Nanobody variants against Plasmodium ClpS

The target was a Plasmodium protein containing the core domain of the adaptor protein ClpS.

Target sequence: MKNFNRNVIKDIKKENKREYADEEKLKREKEAYAWKVILYNDDIHNFTYVTDVIVKVIGYISKAKAHTITVEAHSTGQALILSTWKSKAEMYCEELQKNGLTVSIIHESQLKGGKDNIEP

Starting nanobody, numbered sequentially: QVQLQESGGGLVQAGGSLRLSCAASGNSYIRNRMGWYRQAPGKEREFVAGIQGSGRTYYADSVKGRFTISRDNAKNTVYLQMNSLKPEDTAVYYCAVILGPFISRVSNAAYWGQGTQVTVSS

Co-folded model of the target and the binder:
């Protein structure tokens, strides 16, 4: 307690010197993973089916996470499944569609927010 | 970049039929959710019909049973078959790609065609 002021200053300096990621590396990672796979509510399938399909197609997504995605799509009309590069997003979208889910892909630049809309 | 071009509008007598076409370009997984909307003079643009990537279709109550939305993936074209047309169907018809959660909301459309005029005479 007697050195509290020093610890607070050190914590502030540590927070201010928070690891700066290379801006160019961040831009490359953002562009590489700019493709979103979106699940939409279709009111046809029960939550267990939708959850199980997501886990089957995208094996690294846990059942708990897939269930959260399913609930969000039902409650709001849509949910993000994952972000990845274009060809991977297309592959997942196709496989999810083959299982009857209502999905699409969207590039991050196509979201509202003042971004440049030049990209496909 | 998604681009949309409507065609098939025109003048028709009440009770008649028209088929609208929407030729689409761009990534098919982006534009797999599409719809038709219309705007009558002095009114706001309103939902007419939509089709999800799964093929599921939706209709406004005012056109249900008379209009049919369909898609030909080989031709990258979405159609609106309009039967039993009424004077109140007179409007500019637009196709759109929907990126938002609800296909029936105009605000959820991100890409629009230029529109095609449909006029139904009594």
């Amino acid at each position: 307690m007697k050195n509290f002021n020093r610890n607070v200053i050190k914590d502030i300096k540590k927070e201010n010197k928070r690891e700066y990621a290379d801006e160019e590396k961040l831009k490359r990672e953002k562009e590489a993973y700019a493709w979103k796979v979106i699940l939409y509510n279709d009111d046809i399938h029960n939550f267990t089916y939708v959850t199980d399909v997501i886990v089957k197609v995208i094996g690294y997504i846990s059942k708990a996470k897939a269930h959260t995605i399913t609930v969000e799509a039902h409650s709001t009309g849509q949910a993000l499944i994952l972000s990845t590069w274009k060809s991977k997003a297309e592959m997942y979208c196709e496989e999810l569609q083959k299982n009857g889910l209502t999905v699409s892909i969207i590039h991050e630049s196509q979201l509202k927010g003042g971004k440049d809309n030049i990209e496909p | 970049q998604v681009q949309l071009q409507e065609s098939g509008g025109g003048l028709v007598q009440a009770g008649g039929s028209l088929r609208l076409s929407c030729a689409a370009s761009g990534n098919s997984y982006i534009r797999n959710r599409m719809g038709w909307y219309r705007q009558a003079p002095g009114k706001e643009r309103e939902f007419v019909a939509g089709i999800q990537g799964s093929g599921r279709t939706y209709y406004a109550d005012s056109v249900k049973g008379r209009f049919t939305i369909s898609r030909d993936n080989a031709k990258n074209t979405v159609y609106l078959q309009m039967n039993s047309l009424k004077p109140e169907d007179t409007a500019v018809y637009y196709c759109a790609v929907i990126l938002g959660p609800f296909i029936s909301r105009v605000s959820n459309a991100a890409y629009w065609g230029q529109g095609t005029q449909v006029t139904v005479s009594s």

All structures and all shifts in binding were computed, and none was checked by experiment.

Variant 1. S54G/P101L was computed to be strongly unfavorable against the starting design, which remained the incumbent, or best design so far. Binder S54 in CDR2 had only grazed target T102, whereas P101 in CDR3 had packed against target G77 and Q78. No reliable binding pose emerged. Losing the rigid proline may have disturbed CDR3, but the two changes were not separated.

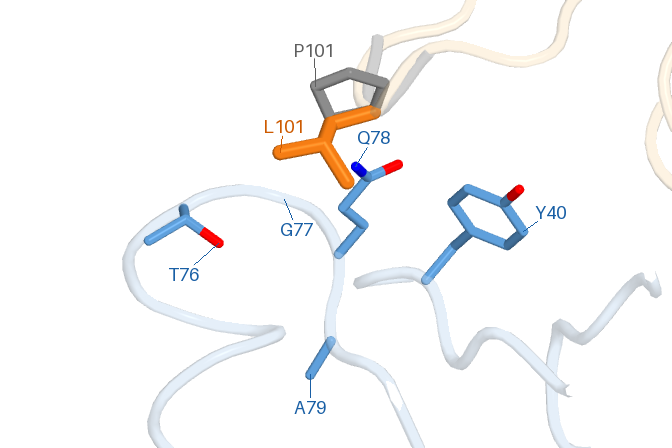
P101L overlaid on the earlier pose near target Y40 and T76 to A79, with the old side chain gray, the new one orange and target residues blue. The close-ups each come from a single predicted structure, whose polar contacts are dashed; only those that persist from model to model count as bonds in the text.

Variant 2. With R33Y/Y111K, predicted affinity decreased sharply. Binder R33 in CDR1 had hydrogen-bonded to and packed against target Y40, and Y111 in CDR3 had hydrogen-bonded to target Q110. The variant could not be placed with confidence, and either change could have been responsible.

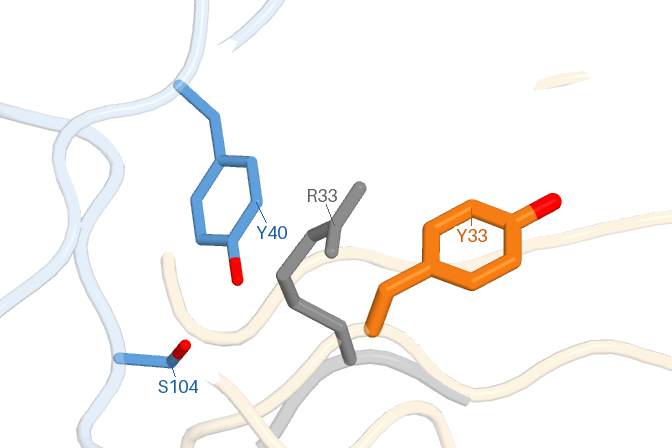
R33Y overlaid on the earlier pose beside target Y40 and S104.

Variant 3. S54H/S107E increased predicted affinity and became the incumbent. Where serine had brushed target T102, binder H54 hydrogen-bonded to the backbone of target Q97 and G100 and packed on that glycine. Binder N32 meanwhile lost its hydrogen bond to target Q97 and its packing on target S104. Position 107 in CDR3 made no lasting contact before or after. The longer reach of the polar histidine ring plausibly explained the gain, although neither change was tested alone.

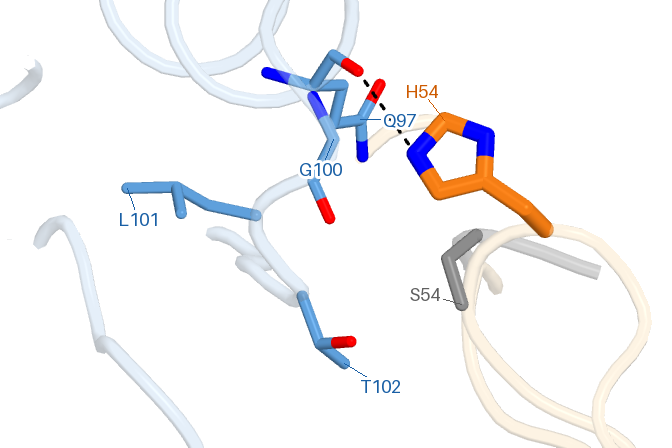
S54H with target Q97, G100, L101 and T102.

Variant 4. G100N gave a much lower predicted affinity and no dependable pose. Binder G100 in CDR3 had only skimmed target Y40, Q78 and I118. Glycine needs little room and permits unusual backbone angles, so asparagine may have crowded the site or reshaped the loop.

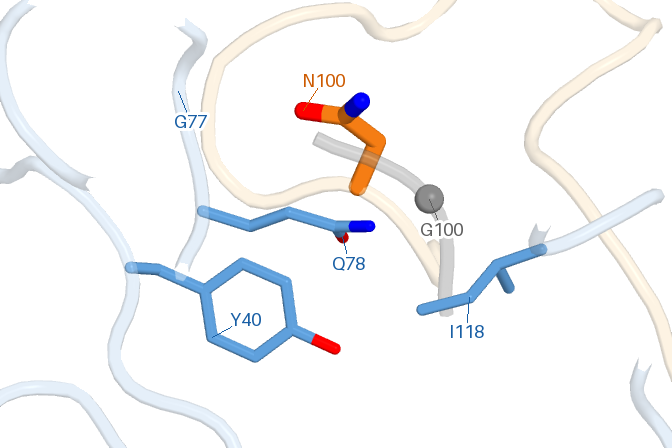
G100N overlaid on the earlier pose among target Y40, G77, Q78 and I118.

Variant 5. Predicted affinity fell steeply with Y111V. The binder's tyrosine had both hydrogen-bonded to and packed against target Q110, while the short, nonpolar valine kept no stable contact. CDR1 was also affected: binder N27 lost its hydrogen bond to target E90, and binder Y29 lost its hydrogen bond and packing with target E94. This suggested that Y111 helped seat the whole nanobody.

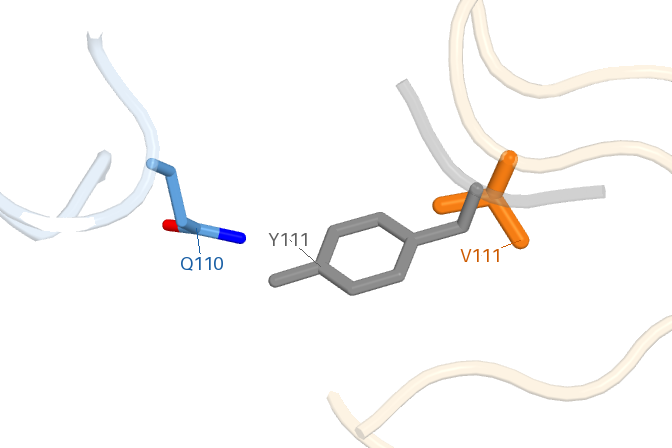
Y111V with target Q110.

Variant 6. R56S/Y111K was computed to be highly unfavorable. Binder R56 in CDR2 had been in marginal contact with target D42, D43 and I44, and Y111 had engaged target Q110. No credible pose remained. Removing the tyrosine had already proved costly in the predictions, so the result said little about R56S.

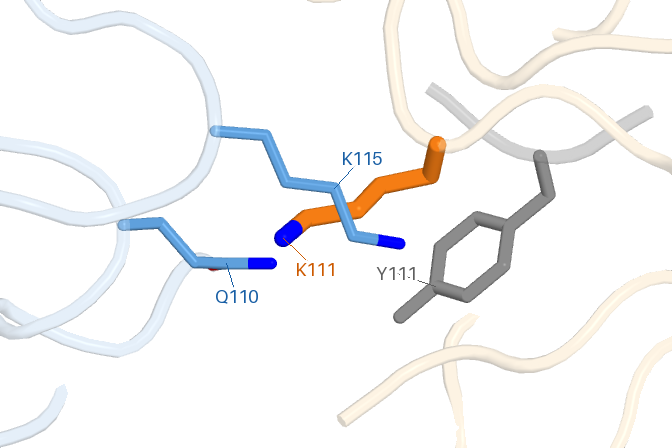
Y111K with target Q110 and K115.

Variant 7. For P101G/N108D, predicted affinity was far lower and the pose was unresolved. Binder N108 in CDR3 had made no persistent contact, whereas P101 had rested on target G77 and Q78. Glycine, like leucine earlier, lacked the ring that stiffens the backbone, but N108D could also have contributed.

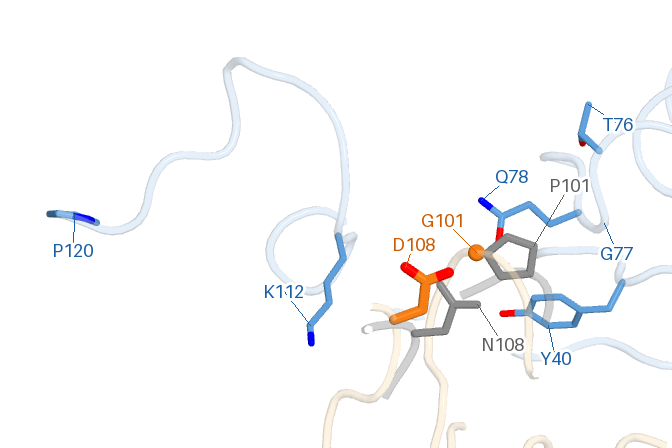
P101G and N108D with target Y40, T76, G77, Q78, K112 and P120.

Variant 8. Y111R greatly decreased predicted affinity. The binder's tyrosine had held target Q110, and with arginine no trustworthy pose was found. Arginine is long and can donate hydrogen bonds, so length and polarity appeared insufficient. Taken with the valine result, this pointed to a need for tyrosine's flat ring, perhaps together with its hydroxyl.

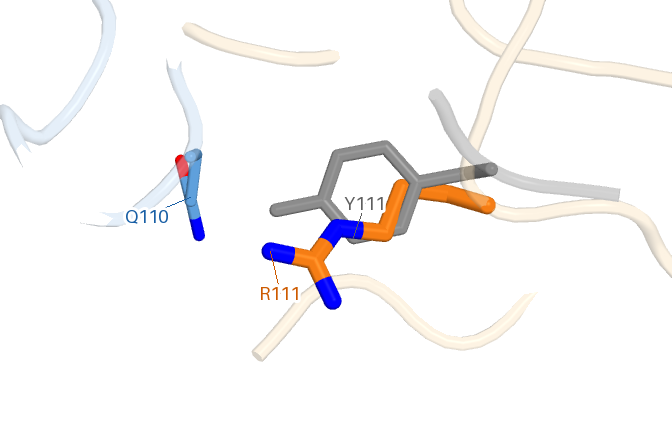
Y111R with target Q110.

Variant 9. N32K was computed to be very unfavorable, and the nanobody could not be positioned reliably. Binder N32 in CDR1 had hydrogen-bonded to the backbone of target V103, in a strand. A compact amide suits close approach to a backbone, and the longer, charged lysine probably could not reproduce that geometry.

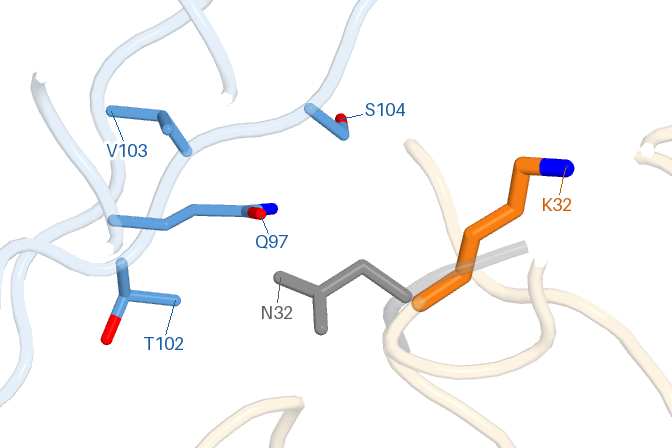
N32K overlaid on the earlier pose near target Q97, T102, V103 and S104.

Variant 10. Y29R/R33V brought a large decrease in predicted affinity and left the pose uncertain. Binder Y29 in CDR1 had packed on target E90, C93, E94 and I105, with a hydrogen bond to E94 and a backbone-to-backbone bond with I105. Binder R33 had lain against target Y40. Arginine might seem suited to the nearby glutamates, but it lacks an aromatic ring to fit between helix and strand. The effect of R33V could not be distinguished.

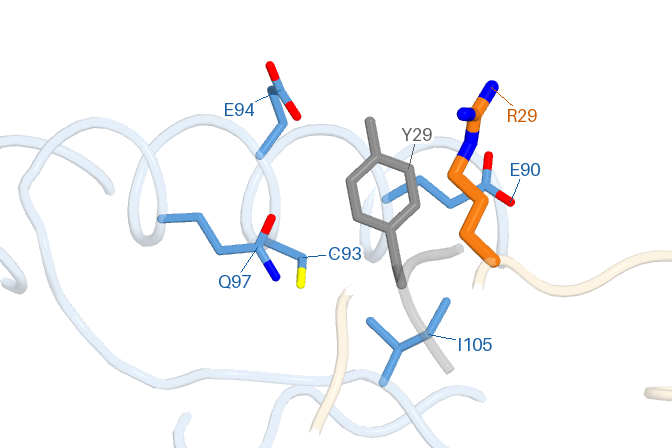
Y29R overlaid on the earlier pose among target E90, C93, E94, Q97 and I105.

Variant 11. Q52N had a higher predicted affinity and became the incumbent. Binder Q52 in CDR2 had packed on target T102, whereas asparagine hydrogen-bonded to target D42 and D43 and packed on D42. The pose shifted: binder R33 gained a salt bridge with target D42, binder H54 a hydrogen bond to the backbone of target L101, and binder L99 a backbone hydrogen bond to target Q78. Shortening the amide side chain by one methylene apparently let the nanobody settle against the acidic loop.

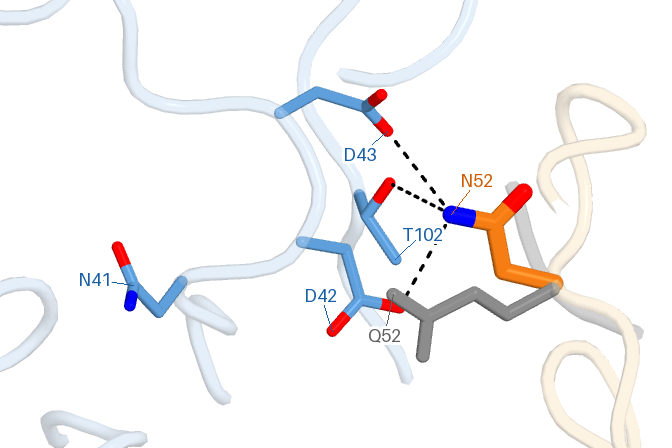
Q52N with target N41, D42, D43 and T102.

Variant 12. With N108D, predicted affinity was much lower. Binder N108 had lacked a stable contact, and aspartate made only a glancing one with target K2. Binder L99 lost its packing on target I106. The added charge may have altered CDR3 indirectly, but the contacts did not account for so large a decrease.

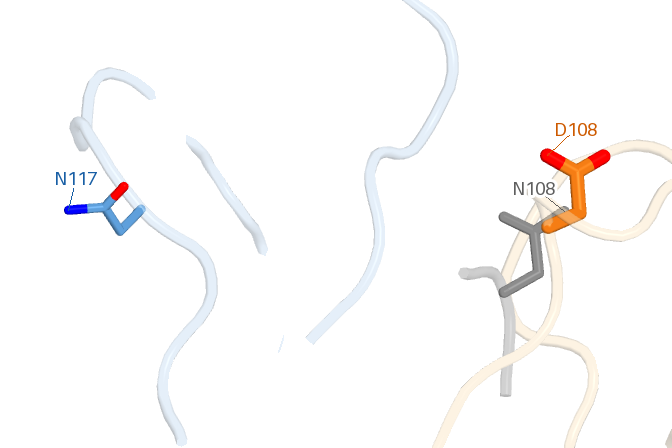
N108D with target N117.

Variant 13. I98P was computed to be strongly unfavorable, with no well-defined pose. Binder I98 in CDR3 had hardly reached target Y40, but it directly preceded L99, whose backbone bonded to the target. Proline restricts the backbone and removes its amide hydrogen, which may have distorted this stretch.

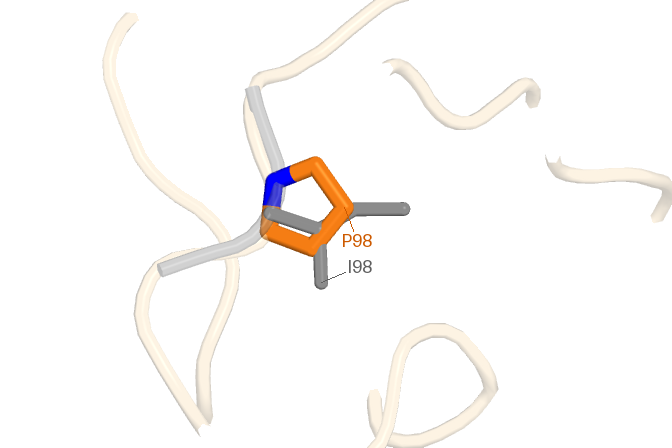
I98P overlaid on the earlier pose, with no target residue close enough to draw.

Variant 14. Predicted affinity increased with R31I, which became the incumbent. Neither arginine nor isoleucine at this CDR1 position made a sustained contact with the target. Elsewhere, binder Y58 gained a hydrogen bond to target D42. Any benefit was presumably indirect, and the contacts did not reveal how it arose.

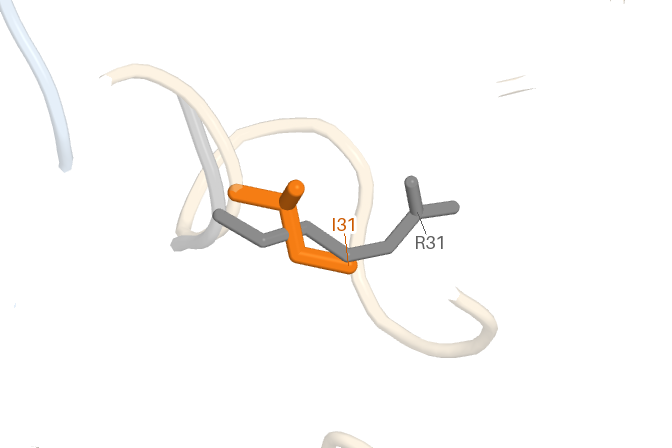
R31I, with no target residue close enough to draw.

Variant 15. S104T/N108D left predicted affinity essentially unchanged, and the incumbent was kept. Binder position 104 in CDR3 had no regular contact as serine or threonine, and D108 merely brushed target K2 and N3. The earlier penalty for N108D did not recur. Both S104T and the inherited R31I distinguished this variant from variant 12, so neither could be credited.

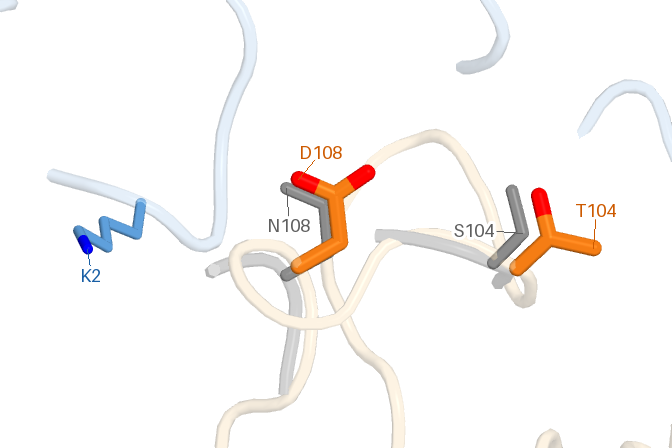
N108D and S104T with target K2.

Variant 16. R33Y/P101K lowered predicted affinity drastically, and no convincing pose was obtained. Binder R33 had by now formed a salt bridge with target D42 and packed on target Y40, D42 and T102, while P101 had still rested on target G77 and Q78. Tyrosine could not supply the charge, nor lysine the rigidity, and either loss may have sufficed.

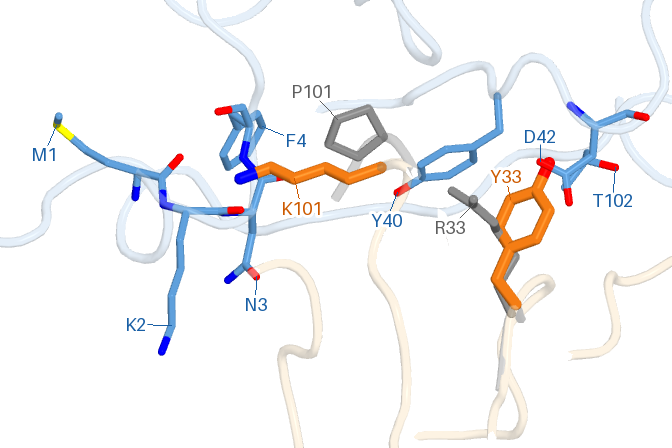
P101K and R33Y overlaid on the earlier pose, with target M1 to F4, Y40, D42 and T102.

Variant 17. L99M/Y111G was computed to be far less favorable than the incumbent. Binder M99 kept leucine's backbone hydrogen bonds to target Y40 and Q78 and its packing on target I106, and additionally reached target Q110 and I118. Binder G111 lost the hydrogen bond to target Q110, and binder Y58 lost its bond to target D42. Given the earlier results at 111, removing tyrosine was the likelier cause, although L99M was never isolated.

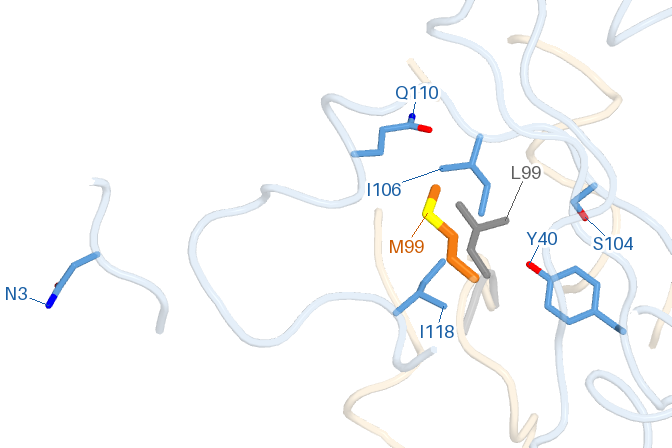
L99M with target N3, Y40, S104, I106, Q110 and I118.

Variant 18. N108Y decreased predicted affinity and was not kept. Like asparagine, the binder's new tyrosine made no enduring contact. Binder R56 gained a salt bridge with target D43, but binder L99 lost its backbone hydrogen bonds to target Y40 and Q78. As in variant 12, a change at 108 weakened the contacts of L99, suggesting an indirect effect through CDR3.

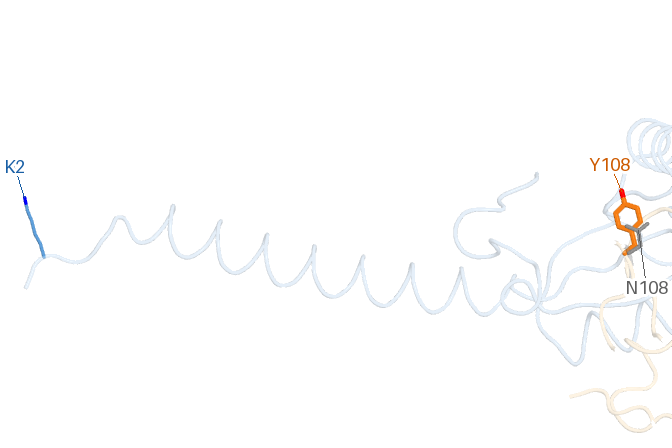
N108Y with target K2.

The best design overall was variant 14, carrying R31I/Q52N/S54H/S107E. Its predicted affinity was far higher than that of the starting nanobody, and its interface was modelled with confidence.

Final sequence: QVQLQESGGGLVQAGGSLRLSCAASGNSYIINRMGWYRQAPGKEREFVAGINGHGRTYYADSVKGRFTISRDNAKNTVYLQMNSLKPEDTAVYYCAVILGPFISRVENAAYWGQGTQVTVSS

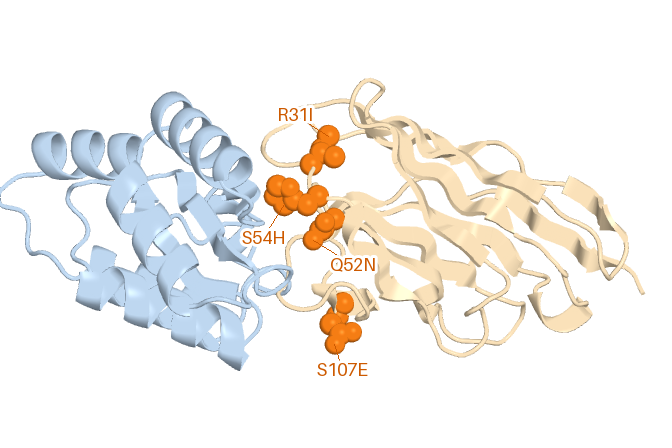
The final complex, with the target pale blue, the binder pale orange and side chains that differ from the start as orange spheres.

In CDR1, the predictions favored an aromatic binder Y29 between the target's E90 to E94 helix segment and its I105, hydrophobic I30 against target W35 and I105, and small amides at N27 and N32 for hydrogen bonds to target E90, Q97 and V103. Around target D42 and D43, they favored positive charge and hydrogen-bond donors: binder R33 for the salt bridge and the shorter amide N52, supported by R56 and Y58. Binder H54 supplied a polar ring against target Q97, G100 and L101.

In CDR3, the predictions favored binder L99 on target I106 with its backbone bonded to target Y40 and Q78, then a glycine, then P101 and F102 packed at target G77. Binder Y111 was preferred at target Q110 over every replacement tried. Away from the target, I31 was favored over arginine for reasons that remained unclear.

The predictions argued against proline at binder position 98, asparagine at 100, lysine at 32 and any loss of Y111. Replacing Y29, R33 or P101 was also disfavored, though only in paired changes. Sparse contact did not make a position safe to alter, as I98, G100 and N108 showed, and a new salt bridge did not raise predicted affinity when backbone hydrogen bonds were lost with it.